# Designing a nanobody against a Porphyridium thiamine biosynthesis protein

The target is a thiamine biosynthesis protein from Porphyridium.

Target sequence: METKSYIFDNRIRIKLNGEFFSCSTNFSIANLIDYLDFQSEKVILEHNSKLVHSNEFHQSFLKDGDNVEIVTIVGGG

Starting nanobody (VHH), numbered sequentially: QVQLVETGGGLVQPGGSLRLSCTASGFTFSIHIMTWYRQAPGKQRELVAVISSSGGFTNYTDSVRGRFTISRDNTKNMVYLQMNSLKPEDTAVYYCNVNRSSSWGQGTQVTVSS

Co-folded model of the target and the binder:
Amino acid sequence: METKSYIFDNRIRIKLNGEFFSCSTNFSIANLIDYLDFQSEKVILEHNSKLVHSNEFHQSFLKDGDNVEIVTIVGGG
Amino acid sequence: QVQLVETGGGLVQPGGSLRLSCTASGFTFSIHIMTWYRQAPGKQRELVAVISSSGGFTNYTDSVRGRFTISRDNTKNMVYLQMNSLKPEDTAVYYCNVNRSSSWGQGTQVTVSS
């Protein structure tokens, strides 16, 4: 008899530059920037069409159905 | 479908000015970041300027900072690039874009030549 275990994996889906992106709940914009390997000071980011400054990234959290737009300034620094 | 039409390019002498326009359709323009890119022959397309959805925040690549100004008119679904003090290095095809969309316009040629 197989032992069933219930693993609860709370995931959300957002639109990132027009494409779906799946992540865990409590995923911050700072987590997103780190995942994408961008430099926080080299991006412009809008969360649901509102500008988010880089000093706010760690306090800004994604919700299911959110829209995020990111543009990096080429040249990395 | 996203459609982007760039106009305003031309041949200009060094030190001259041009104003580029981009007419956007097929999406809700006023809620998106808009960008200008350029591509010179044999080079990768590079970011030139970016503007927030409201127009309240702009940024530029270092080579154009202080010379180029991006602006937008959300009532007309247009984004602009005012280019002053043009240099031969600015010679390229210029493109606007949204969300790093794979849909590109034909671009507009800017040629700066003595």

All structures and binding effects here are computed predictions, not laboratory measurements.

## The CDR1 and CDR2 loops

Step 1. How is binding affected by S53D, in the binder's CDR2?

Prediction: Very negatively. S53 hydrogen-bonds to the target's E46 through both backbone and side chain, whereas the variant has no reliable docked position. Aspartate probably brings an unwelcome negative charge up to that glutamate.

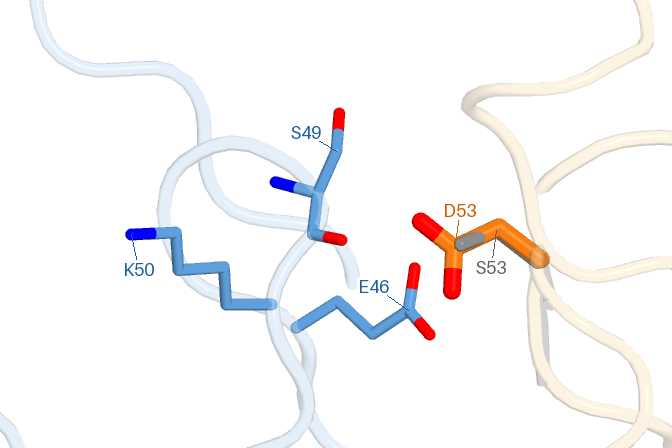
S53D overlaid on the earlier pose near target E46, S49 and K50, with the old side chain gray, the new one orange and target residues blue. Each close-up shows one of several predicted models, with close polar atoms joined by dashes; the discussion ignores those that don't recur across predictions.

Step 2. How does S53P compare with the working design, still the starting sequence?

Prediction: It probably falls far short. No convincing complex emerges. Proline has neither a hydroxyl nor a backbone NH, so it is unlikely to reproduce serine's hydrogen bonds to target E46.

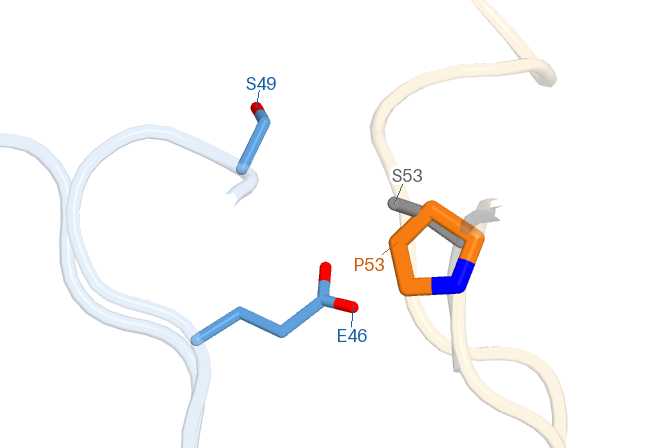
S53P overlaid on the earlier pose, with target E46 and S49.

Step 3. Should H32E, in CDR1, be considered a gain-of-binding variant?

Prediction: No, it is expected to lose a great deal of binding. The binder's H32 rests against target E69 and hydrogen-bonds to it. With glutamate there, the binder cannot be placed with confidence, plausibly because a hydrogen-bond donor has given way to a repelling charge.

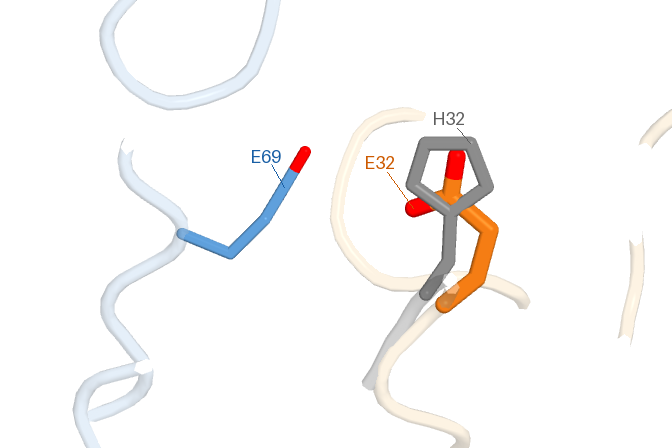
H32E beside target E69.

Step 4. Is binding lower or higher after S53Y?

Prediction: Much lower. Tyrosine keeps a hydroxyl but carries it on a long, bulky ring, and the docking again becomes uncertain. The site next to target E46 seems to need a short donor, so S53 stays.

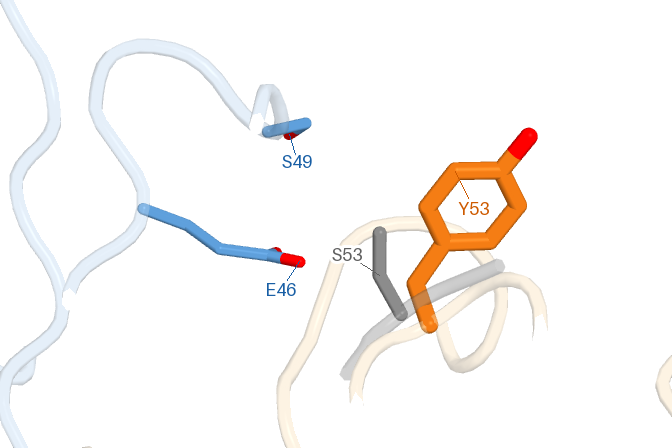
S53Y overlaid on the earlier pose, with target E46 and S49.

## CDR3 and the hydrophobic patch

Step 5. Does R100I, in CDR3, hurt or help binding?

Prediction: It helps. The binder's R100 only grazes target N17 and I70, and I100 is similarly peripheral, brushing G18 and E69. Elsewhere, binder S53 gains a hydrogen bond to the backbone of target S49. Removing a long, flexible, charged side chain may let the binder settle better, though these light contacts do not establish the cause. R100I enters the working design.

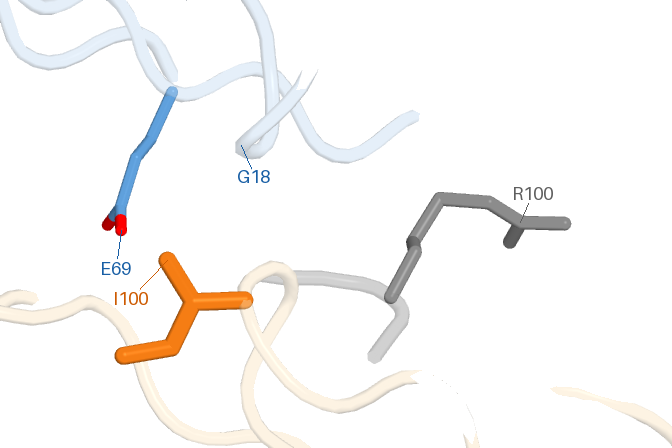
R100I near target G18 and E69, with the old binder overlaid on the new pose.

Step 6. Would F57Y, in CDR2, strengthen the binder's grip?

Prediction: Yes, the modelled grip is stronger. Both rings lie against the target's hydrophobic I44 and L51. Tyrosine's hydroxyl may suit a partly exposed position, but no new contact accounts for the gain. The working design now carries F57Y and R100I.

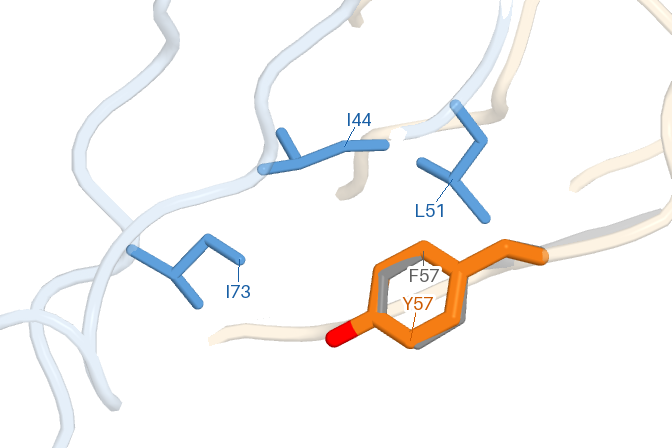
F57Y with target I44, L51 and I73.

Step 7. What does I33Y, in CDR1, do to binding?

Prediction: It harms binding severely. The binder's I33 nestles among target I44, E46, E69 and V71, while its backbone hydrogen-bonds to E69. The tyrosine variant finds no dependable pose, suggesting that this central space cannot take a large ring.

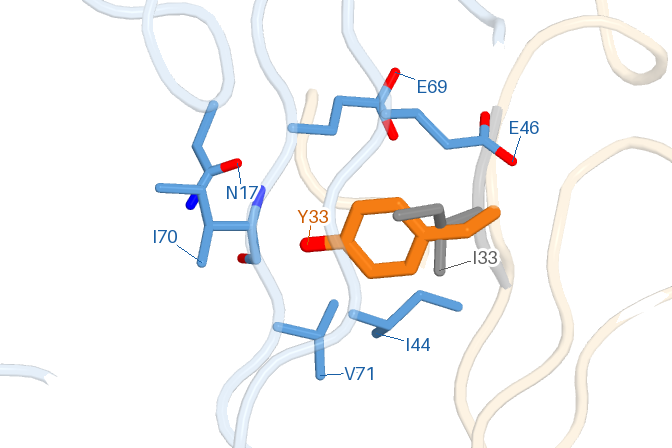
I33Y overlaid on the earlier pose, with target N17, I44, E46, E69, I70 and V71.

Step 8. How does Y57R measure up to the working design?

Prediction: It probably underperforms. Arginine still reaches target I44 and L51, and binder I31 gains contact with target S49, but the hydrogen bond from binder S53 to the S49 backbone disappears. A flexible, charged chain is likely a poorer cover for these hydrophobic residues than a flat ring.

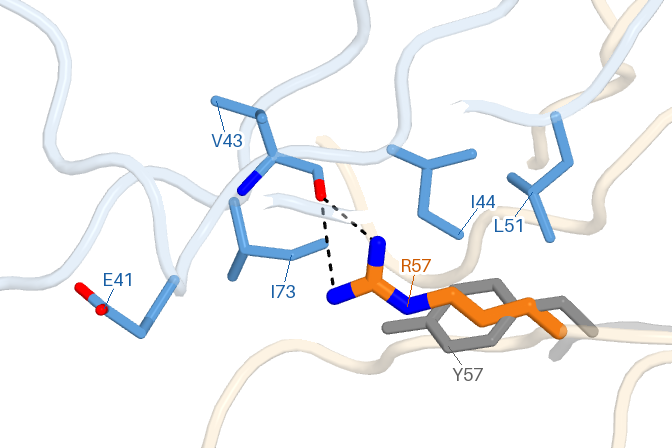
Y57R with target E41, V43, I44, L51 and I73.

Step 9. Does S52L, in CDR2, count as a gain in binding?

Prediction: No, computed binding drops sharply. The binder's S52 only skims target I44, E46 and L51. Leucine presses against all of them, and binder I100 gains contact with target N17. However, binder I33 loses target I44, and binder V50 and N59 lose target I73. The extra bulk appears to wedge the surfaces apart, so filling one gap costs packing elsewhere.

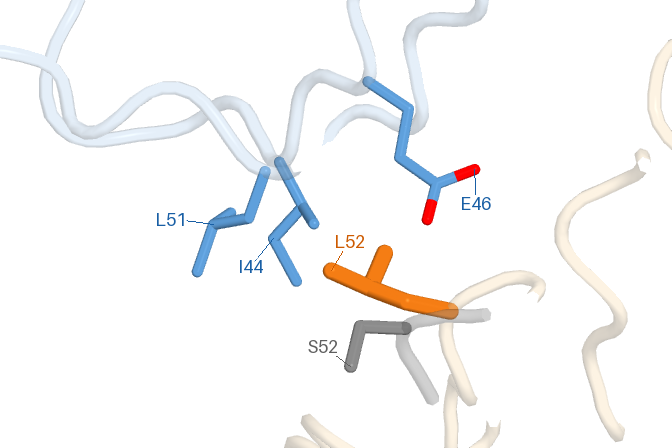
S52L with target I44, E46 and L51.

Step 10. Does binding go up or down with I33V?

Prediction: Far down. Valine keeps the backbone hydrogen bond to target E69 and still touches E46, but no longer sits snugly against I44, V71 or E69. It is just one carbon smaller than isoleucine. Together with the tyrosine result, this points to a site with a narrow tolerance for size.

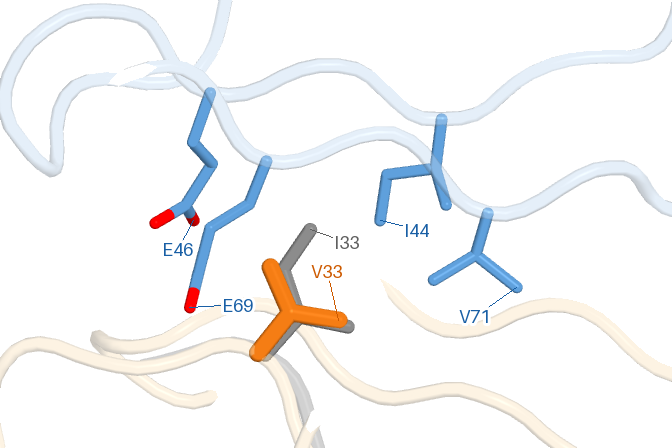
I33V with target I44, E46, E69 and V71.

## CDR3 beside the target's N17 loop

Step 11. Is N99Y a help or a hindrance to binding?

Prediction: A hindrance. In the working design, binder N99 touches target N17 and hydrogen-bonds to the backbone of I70. Tyrosine gives up that bond and spreads across N17, G18 and E69. The wider contact does not pay off, perhaps because the ring is too bulky here.

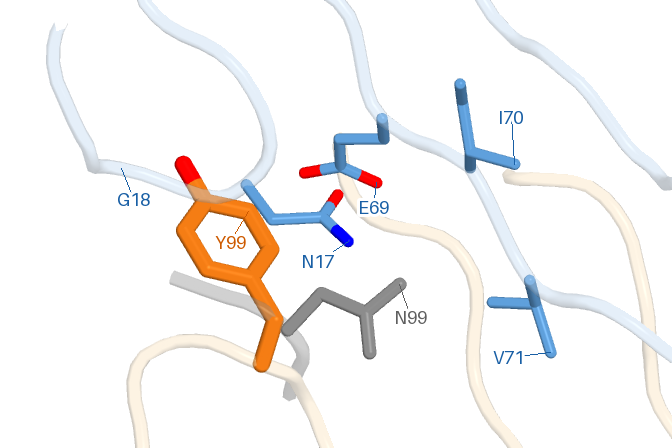
N99Y with target N17, G18, E69, I70 and V71.

Step 12. Would N99P tighten the binder's hold?

Prediction: Yes, the hold is expected to tighten. Proline also gives up the bond to target I70, so that bond is evidently dispensable. It tucks against target N17 and E69, while the binder's framework residue L47 gains contact with target V71. A compact ring that stiffens CDR3 may fit this spot better. N99P joins F57Y and R100I in the working design.

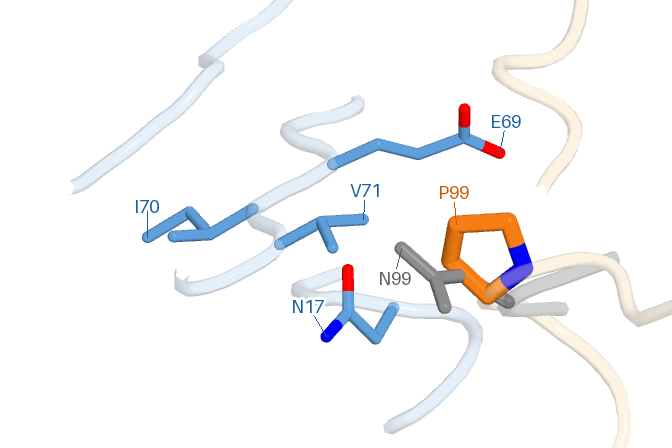
N99P with target N17, E69, I70 and V71.

## Around the rim and centre of the interface

Step 13. How does binding respond to I31S, in CDR1?

Prediction: It hardly changes. Either residue hydrogen-bonds to target S49 through its own backbone, which may be why the side chain matters little. A new contact between binder D62 and target G75 brings no clear benefit, and the working design keeps I31.

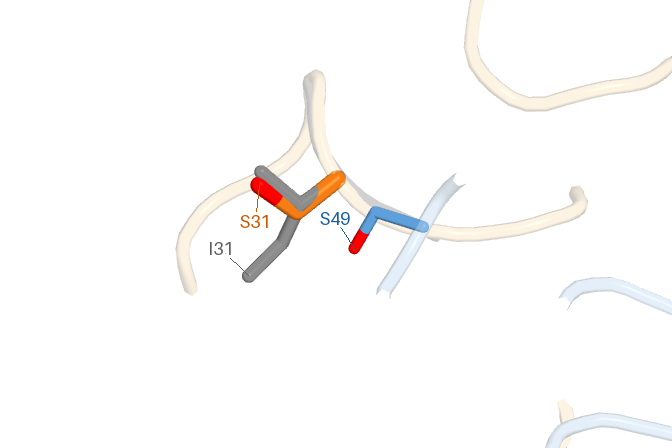
I31S beside target S49.

Step 14. How does Y57D fare against the working design?

Prediction: It probably does worse. Aspartate touches target L51 and hydrogen-bonds to its backbone, but leaves I44, and the binder shifts. Framework Y37 now hydrogen-bonds to the backbone of target T72 and touches G75, while framework Q44 meets target V74. In exchange, binder I31 loses its bond to S49, I33 loses I44, and L47 loses V71. As with arginine, a charged residue seems a poor substitute for the aromatic ring.

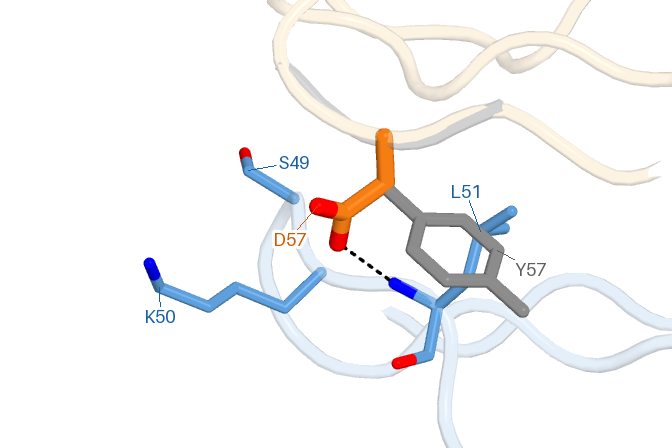
Y57D near target S49, K50 and L51, with the old binder overlaid on the new pose.

Step 15. Is P99K a gain-of-binding mutation?

Prediction: No, it is predicted to lose binding. Lysine keeps contact with target N17 but trades E69 for V71, and binder I100 comes away from target G18. Despite its positive charge, it forms no salt bridge with E69. Like tyrosine, it may simply be too long for this position.

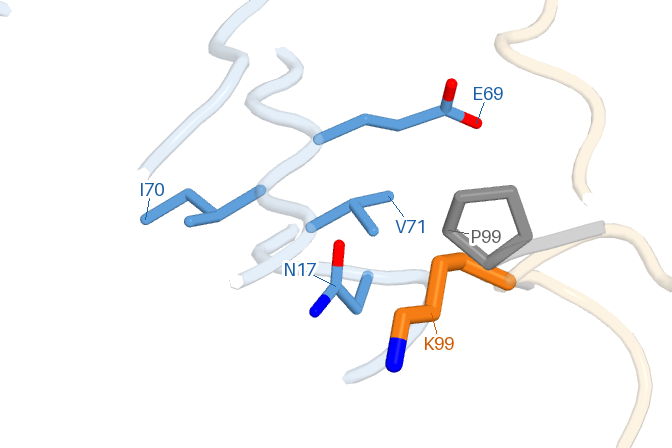
P99K with target N17, E69, I70 and V71.

Step 16. Is binding lower or higher after S53D, now made alongside F57Y, N99P and R100I?

Prediction: Lower. This time the complex is defined well enough to inspect. Aspartate keeps the backbone hydrogen bond to target E46 but loses serine's other bonds, to E46 and to the S49 backbone. Its negative charge sits right beside that of E46, supporting the repulsion inferred in step 1.

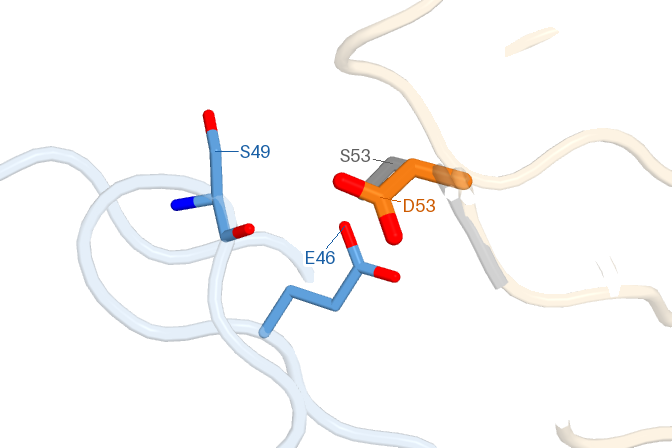
S53D with target E46 and S49.

Step 17. Does I33Y hurt or help on this same working design?

Prediction: It hurts badly. Isoleucine's fit among target I44, E46, E69 and V71 again gives way to a binder with no trustworthy placement. The gains made elsewhere apparently cannot make room for tyrosine.

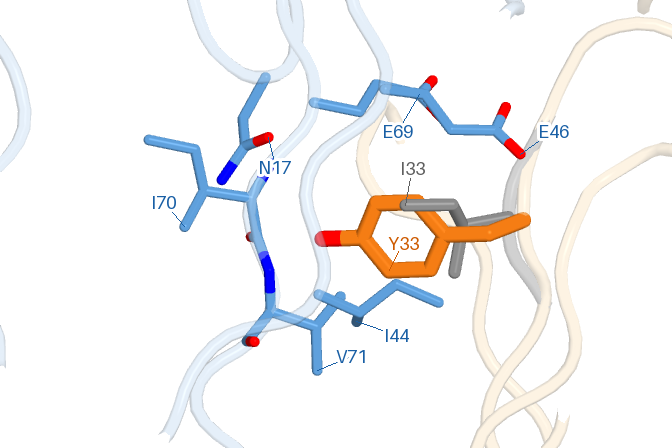
I33Y overlaid on the earlier pose, with target N17, I44, E46, E69, I70 and V71.

## What this target wants from a binder

The best design is F57Y/N99P/R100I. It is predicted to bind far better than the start, with a confidently modelled interface.

Final sequence: QVQLVETGGGLVQPGGSLRLSCTASGFTFSIHIMTWYRQAPGKQRELVAVISSSGGYTNYTDSVRGRFTISRDNTKNMVYLQMNSLKPEDTAVYYCNVPISSSWGQGTQVTVSS

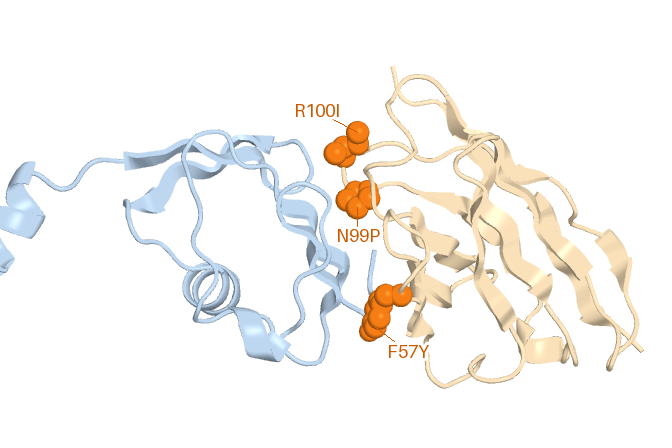
The final complex, with the target pale blue, the binder pale orange and the side chains that differ from the start as orange spheres.

The predictions favor close hydrophobic packing over the target's I44, L51, V71 and I73. Binder position 33 is central and prefers isoleucine to either smaller valine or larger tyrosine. Position 57 prefers an aromatic ring, with tyrosine the best tried. Binder T35, L47, V50 and N59 complete this surface, although no step varies them.

Beside the target's E46 and E69, the predictions favor hydrogen-bond donors: a small serine at binder position 53 and histidine at 32. In CDR3 they favor compact proline at 99 and isoleucine over arginine at 100, next to target N17 and G18. Position 31 binds through its backbone and accepts serine as well as isoleucine.

The changes to avoid, on these predictions, are negative charge at 32 or 53, proline at 53, charge at 57, and added bulk at 33, 52, 53 or 99. New contacts are no guarantee of better predicted binding, especially when they disturb the packing already in place.